Side-chain changes in a minibinder against CueR

The binder covers a mostly helical surface of the HTH-type transcriptional regulator CueR, where aromatic and aliphatic side chains form a patch bordered by charged residues and short loops. The binder itself has 64 residues in three helices. All structures and binding effects described here are computed, not measured.

Target sequence: MNISDVAKKTGLTSKAIRFYEEKGLVTPPLRSENGYRSYSQRHLDELTLLRQARQVGFNLEECRELIFLFNDPSRHSADVKRRTLDKVADIERHISELQNMRRHLLALAEACPGDDGADCPIIDNLSGCCHRKAQA

Starting binder sequence: SARERRQRRLRRRAARLMAQMMEALARGDSPRYYNRLTDQAIETIDEMDDENAERFWREFRAAQ

Computed backbone of the complex, before any changes:
Amino acid sequence: MNISDVAKKTGLTSKAIRFYEEKGLVTPPLRSENGYRSYSQRHLDELTLLRQARQVGFNLEECRELIFLFNDPSRHSADVKRRTLDKVADIERHISELQNMRRHLLALAEACPGDDGADCPIIDNLSGCCHRKAQA
Amino acid sequence: SARERRQRRLRRRAARLMAQMMEALARGDSPRYYNRLTDQAIETIDEMDDENAERFWREFRAAQ
């Protein structure tokens, strides 16, 4: 598949894919007869993992380690396991923070008085959550 | 042209961000700071048209 197909399937821009390739984070693609990059399912899997890791806040060196683990058939070493568990703990912390934010937003939405009230506490700029938009 | 001038500014900004990333890595700066620079570099390159993005990477590789 070409770089445009991979971008669509991974949710990355073509330029982000090029960035990761230039930084050596993904397996280099083969070149077609026309010189265009040709990507396989392996490249798609690597780039998908990369996108997900970057979204939760992993830096490029941490992403390099995850790609190495993904591709390493001998990934049973104690250091690899420990590093993976450390990342799981980081992910669990991020999930907890997001769940706390979700709870706070739901509480604020529940406290919004509705169509006849102007008092929408902290979500005063979110007209979709309060009936303030109906006044405009 | 204004478009050409904008593309030159994007290339210069991306080059500065790449240099700052390398310096931050060499100093052992916080991962949070390094990630902000990385995101900014990707966003800056994403704003380039295809011709200028290719030129940027060509120039970056030549400087290695």

In the starting model, binder helix 2 lays T38, I42 and I45 across a patch that includes target A16, F19, Y20 and L60. Helices 1 and 3 also reach target F19, and binder D39, D50 and R61 form salt bridges with target R54, K15 and E22, respectively. Each trial is compared with the working design, the best so far, and changes always refer to binder residues.

Trial 1, D49→E/W57→L, is predicted to be deleterious. W57 in binder helix 3 rests against target F19 and E22, whereas D49, in the preceding loop, has no lasting contact. The variant cannot be placed reliably on the target, so its contacts are unknown. Losing the broad indole ring is a plausible cause, although the two changes are not separated. The starting sequence remains the working design.

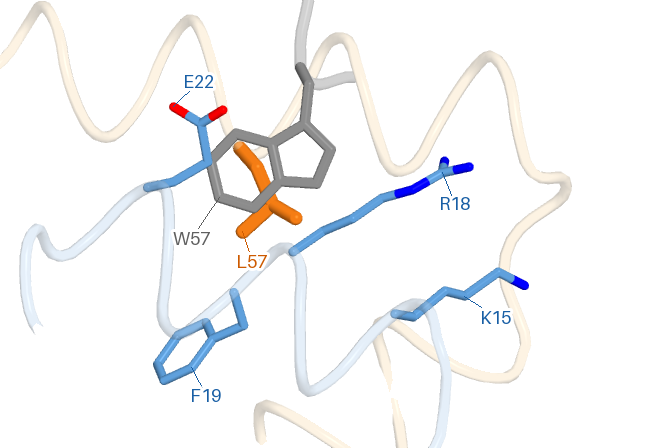
W57→L near target K15, R18, F19 and E22, with the old side chain in gray, the new one in orange and target residues in blue. Each close-up shows one of several predicted models, with close polar atoms joined by dashes; the text follows the consensus of the predictions, so the two can differ.

In trial 2, R32→F/F60→Y, the modelled interaction gets much stronger. Neither original residue engages the target consistently. Now F32, early in helix 2, lies against target G57, I91 and H94, and Y60 in helix 3 hydrogen bonds to target K23, while binder A53 loses contact with target K15. The phenyl ring probably buries additional surface, and the tyrosine hydroxyl offers a polar partner that phenylalanine lacks. Either or both could account for the gain, and both are carried forward.

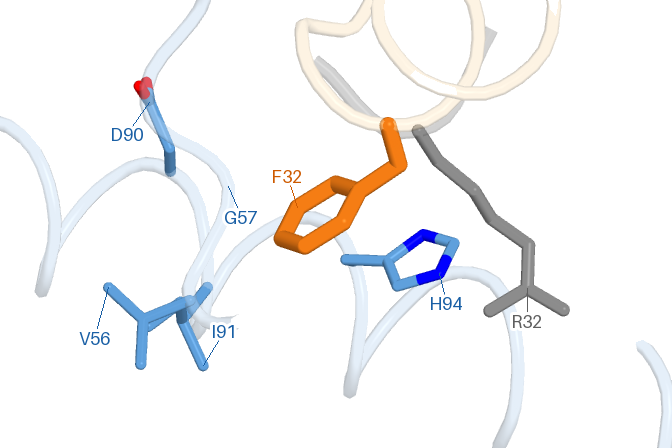
R32→F with target V56, G57, D90, I91 and H94, the old binder superimposed on the new pose.

Trial 3, T38→I/A41→F, is predicted to impair binding severely. In the middle of helix 2, T38 fits among target F19, R54 and L60, while A41 only grazes F19. No dependable arrangement emerges for the variant. Both changes add bulk beside the same target ring, so crowding is a reasonable guess, and neither is kept.

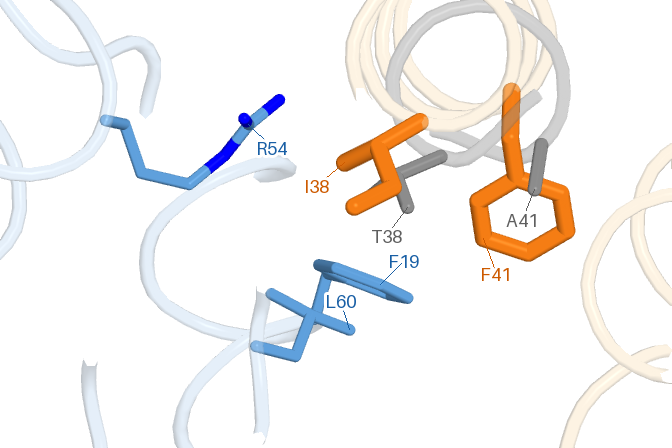
T38→I/A41→F beside target F19, R54 and L60.

With Y34→W/I42→L in trial 4, the modelled interface deteriorates sharply. Binder Y34 normally leans on target N59 and L60, and I42 nestles among target A16, F19 and Y20. The variant's placement is too uncertain to read. Tryptophan is larger than tyrosine and leucine branches differently from isoleucine, so either could spoil the fit of helix 2 even though both changes look conservative.

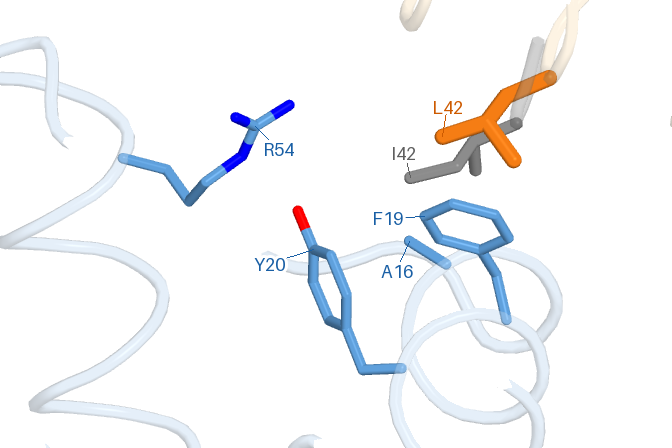
I42→L among target A16, F19, Y20 and R54.

Trial 5 combines D39→S/I42→Y and is predicted to be strongly deleterious. Serine cannot supply the charge that binder D39 pairs with target R54, and tyrosine brings a long, polar-tipped ring to the nonpolar site of I42. The model offers no trustworthy complex to distinguish these effects. Both replacements of I42 so far are consistent with a preference for isoleucine, but each comes with a second change.

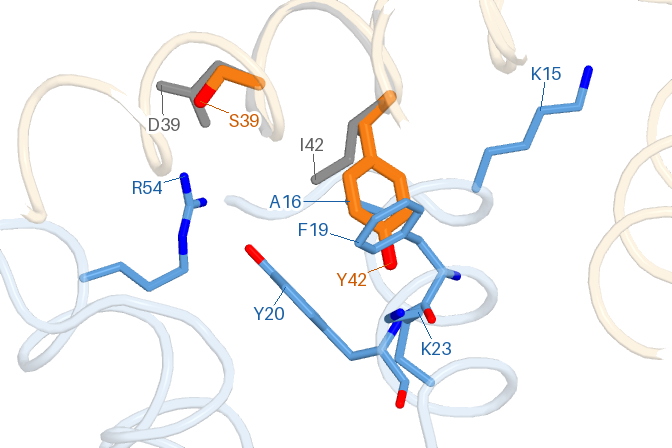
D39→S/I42→Y with target K15, A16, F19, Y20, K23 and R54, the variant superimposed on the earlier design's pose.

In trial 6, N35→Y/D50→S, the modelled interaction gets much weaker. N35 in helix 2 hydrogen bonds to the side chain of target R54 and the backbone of R54 and F58, while D50 in helix 3 pairs with target K15. The variant has no well-defined position on the target. A tyrosine probably cannot reproduce the bonds of a compact amide, and serine gives up the salt bridge, so both changes are suspect.

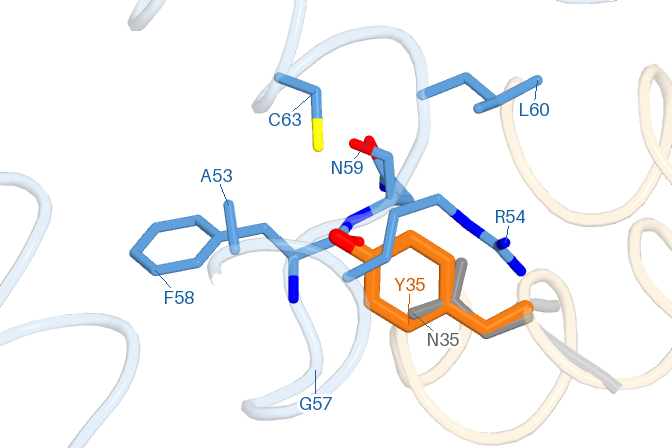
N35→Y near target R54, G57, F58, N59 and L60, the variant superimposed on the earlier design's pose.

Trial 7, D46→E, is predicted to improve binding. In the working design, D46 sits at the end of helix 2 against target K15. Glutamate instead touches target T13 and hydrogen bonds to it. The charge is unchanged, which suggests that the reach of one extra methylene is what helps. Binder R61 also comes close to target R18, a potentially repulsive pairing, but the net effect is favorable and E46 is retained.

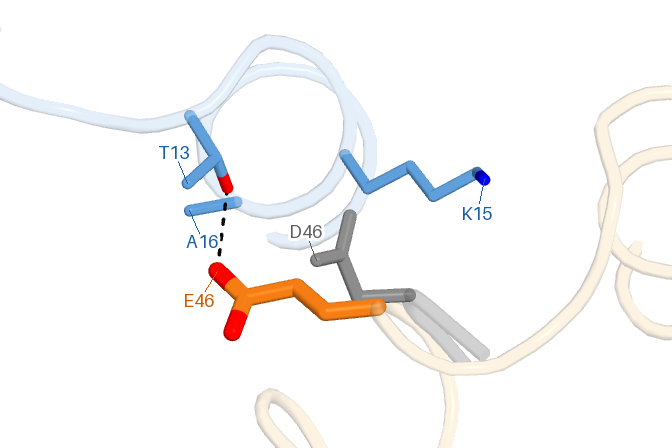
D46→E beside target T13, K15 and A16.

With P31→S in trial 8, the modelled interface improves. Proline, at the start of helix 2, only brushes target N59, K87 and D90, whereas serine hydrogen bonds to N59 and K87. Proline has neither a hydroxyl nor a backbone NH, so a small polar residue seems better matched to this polar rim. S31 joins F32, E46 and Y60 in the working design.

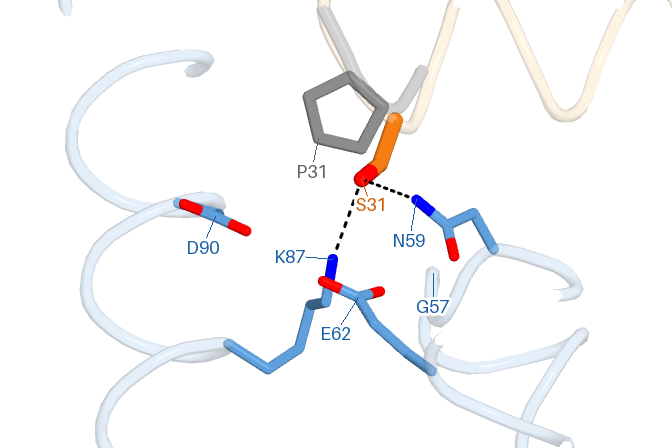
P31→S near target G57, N59, E62, K87 and D90.

Trial 9, T38→E, is predicted to be highly deleterious. Glutamate still touches target R54 and L60 and even adds a salt bridge to R54, but it loses threonine's contact with target F19. Binder Y34 also parts from target L60, and binder S31 from target N59. The likely lesson is that a new salt bridge need not repay the cost of putting a long, charged side chain in a close, partly nonpolar site. T38 stays.

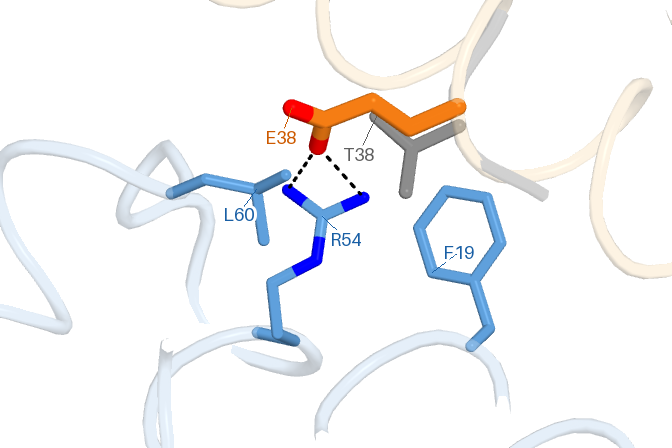
T38→E among target F19, R54 and L60.

In trial 10, M48→W, the modelled interaction gets weaker. M48, in the loop after helix 2, hydrogen bonds through its backbone to target K15, while tryptophan makes no persistent contact. The binder shifts: S31 and F32 gain contacts with target G57 and V56, but in helix 1, M18 leaves target F19 and K23, and L25 leaves target E61. The bulky ring may disturb the loop and thereby the seating of the helices, and it is not kept.

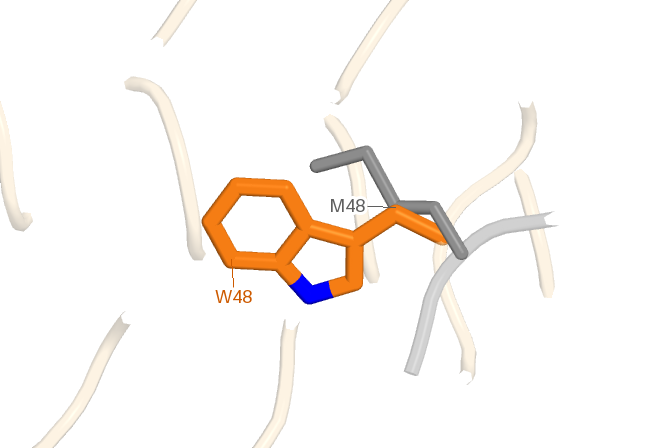
M48→W, with the old binder superimposed on the new pose and no target residue near enough to draw.

Trial 11, Y34→Q/M48→R, is predicted to impair binding greatly. Glutamine removes the aromatic ring that covers target N59 and L60, and arginine adds positive charge to the loop that holds target K15. Lost packing and repulsion are both possible, but no reliable complex is available to check them. Y34 and M48 remain.

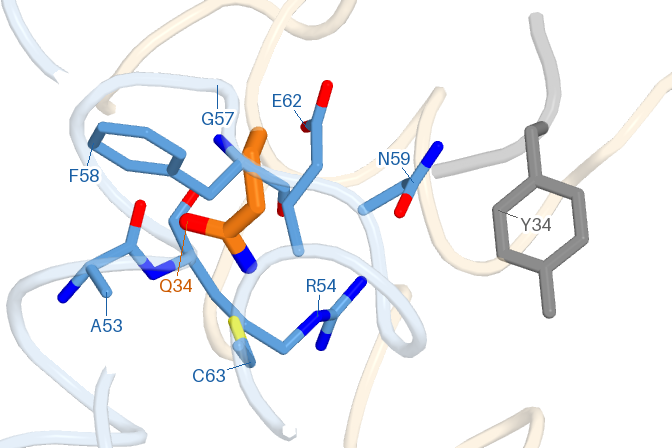
Y34→Q near target R54, G57, F58, N59 and E62, the variant superimposed on the earlier design's pose.

Trial 12, A2→R, is predicted to be neutral. This position lies at the beginning of helix 1, where neither alanine nor arginine maintains contact with the target. Even a large difference in size and charge apparently matters little here, and the working design keeps A2.

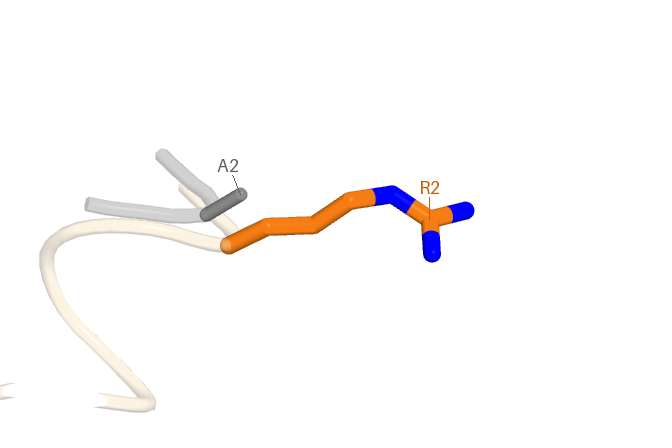
A2→R, with no target residue near enough to draw.

Trial 13, I45→L/E54→R, leaves the modelled interface about as good as before. In helix 2, leucine preserves the contact with target F19 and replaces isoleucine's packing against target K15 with a backbone hydrogen bond. In helix 3, arginine loses the salt bridge that binder E54 makes to target R18. Binder S31 meanwhile trades its bond to target N59 for one to the backbone of G57. The effects may be small or may cancel, and neither change is adopted.

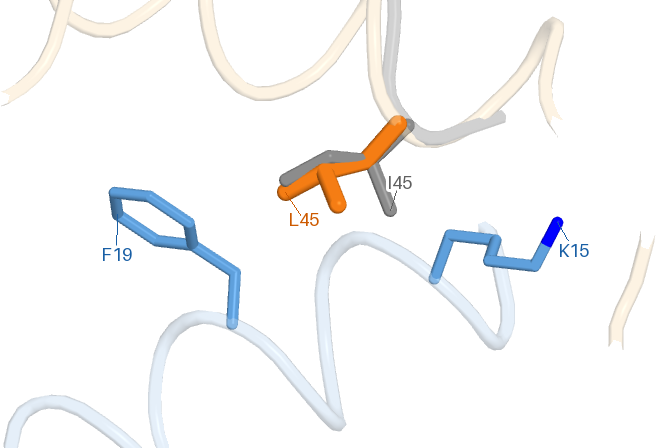
I45→L beside target K15 and F19.

With A2→R/S31→P in trial 14, the modelled interface deteriorates. Binder R2 again finds no partner, and the restored proline gives up the hydrogen bonds to target N59 and K87. Because A2→R alone is predicted to be neutral, the loss points to position 31, in agreement with trial 8. Serine stays.

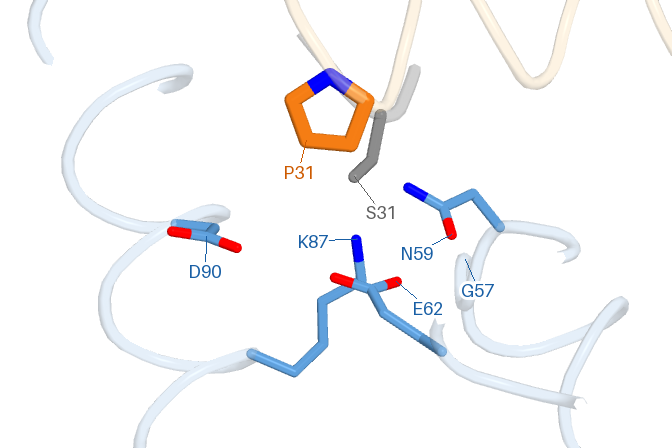
S31→P near target G57, N59, E62, K87 and D90.

Trial 15, E54→W, is predicted to be neutral. Tryptophan makes no regular contact in place of the salt bridge to target R18, and binder S31 loses its bond to target N59. Together with trial 13, this suggests that both interactions are dispensable, perhaps because water competes well for such polar groups. The working design is unchanged.

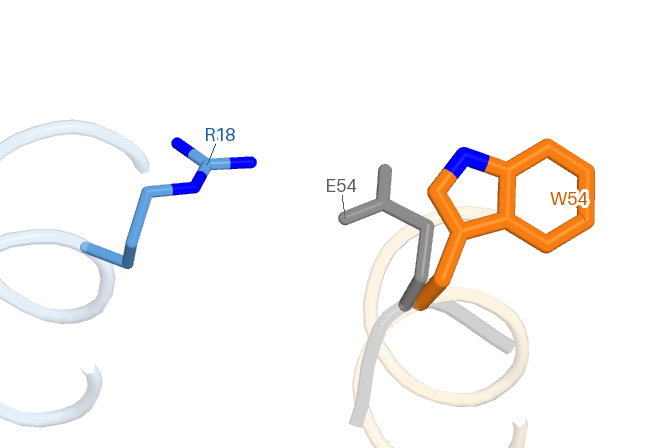
E54→W beside target R18.

In trial 16, W57→I, the modelled interaction gets weaker. Isoleucine still reaches target F19 and E22 and adds R18. Elsewhere, binder S31 and F32 gain contacts with target G57, and E46 a backbone bond to target K15, while binder M18, S31 and T38 lose target K23, N59 and F19, respectively. This mixed exchange does not clearly explain the result. Read alongside trial 1, it suggests that a smaller aliphatic side chain cannot replace the flat indole.

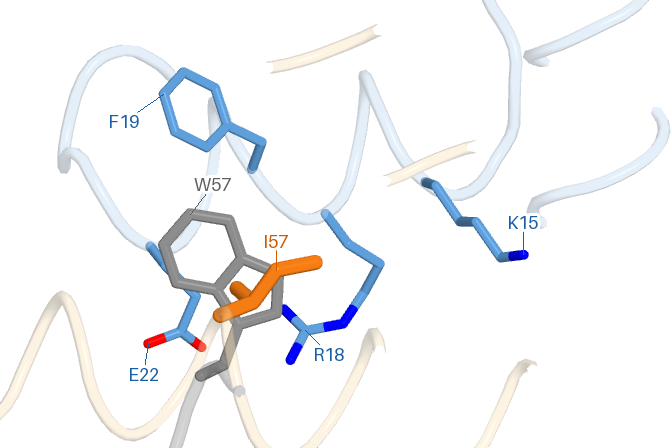
W57→I near target K15, R18, F19 and E22.

The best design overall is the one from trial 8, carrying P31→S/R32→F/D46→E/F60→Y. It is predicted to bind much better than the starting design, and its interface is modelled with confidence.

Final binder sequence: SARERRQRRLRRRAARLMAQMMEALARGDSSFYYNRLTDQAIETIEEMDDENAERFWREYRAAQ

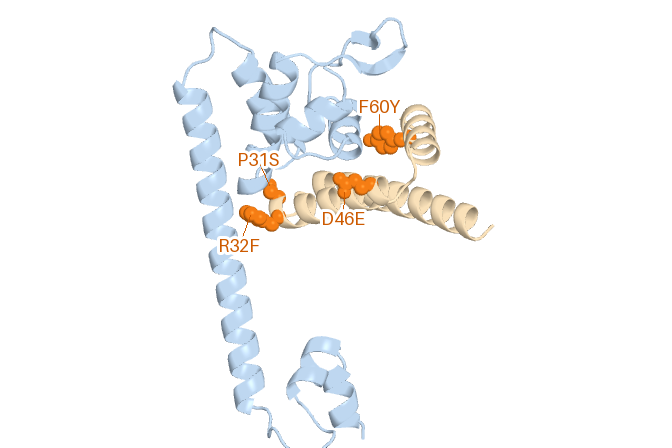
The whole final complex, with the target in pale blue, the binder in pale orange and the side chains that differ from the start as orange spheres.

The predictions favor a binder that fits closely around target F19, with compact T38 and I42 on helix 2, an aliphatic residue at 45, M18 on helix 1 and the broad ring of W57 on helix 3. Single changes support threonine at 38 and tryptophan at 57. The case for I42, a small residue at 41, Y34 against target L60, the amide of N35, and acidic D39 and D50 facing target R54 and K15 rests on contacts and paired changes, so it is less certain.

Around this center, the predictions favor polar groups with suitable reach: serine at 31 for target K87 and glutamate at 46 for target T13. They also favor, as a pair, phenylalanine at 32 against target I91 and H94 and tyrosine at 60 beside target K23. Binder positions 2 and 54 appear tolerant. The changes to avoid are glutamate at 38, proline at 31, tryptophan at loop position 48, a smaller aliphatic residue at 57 and, probably, added bulk where helix 2 meets target F19.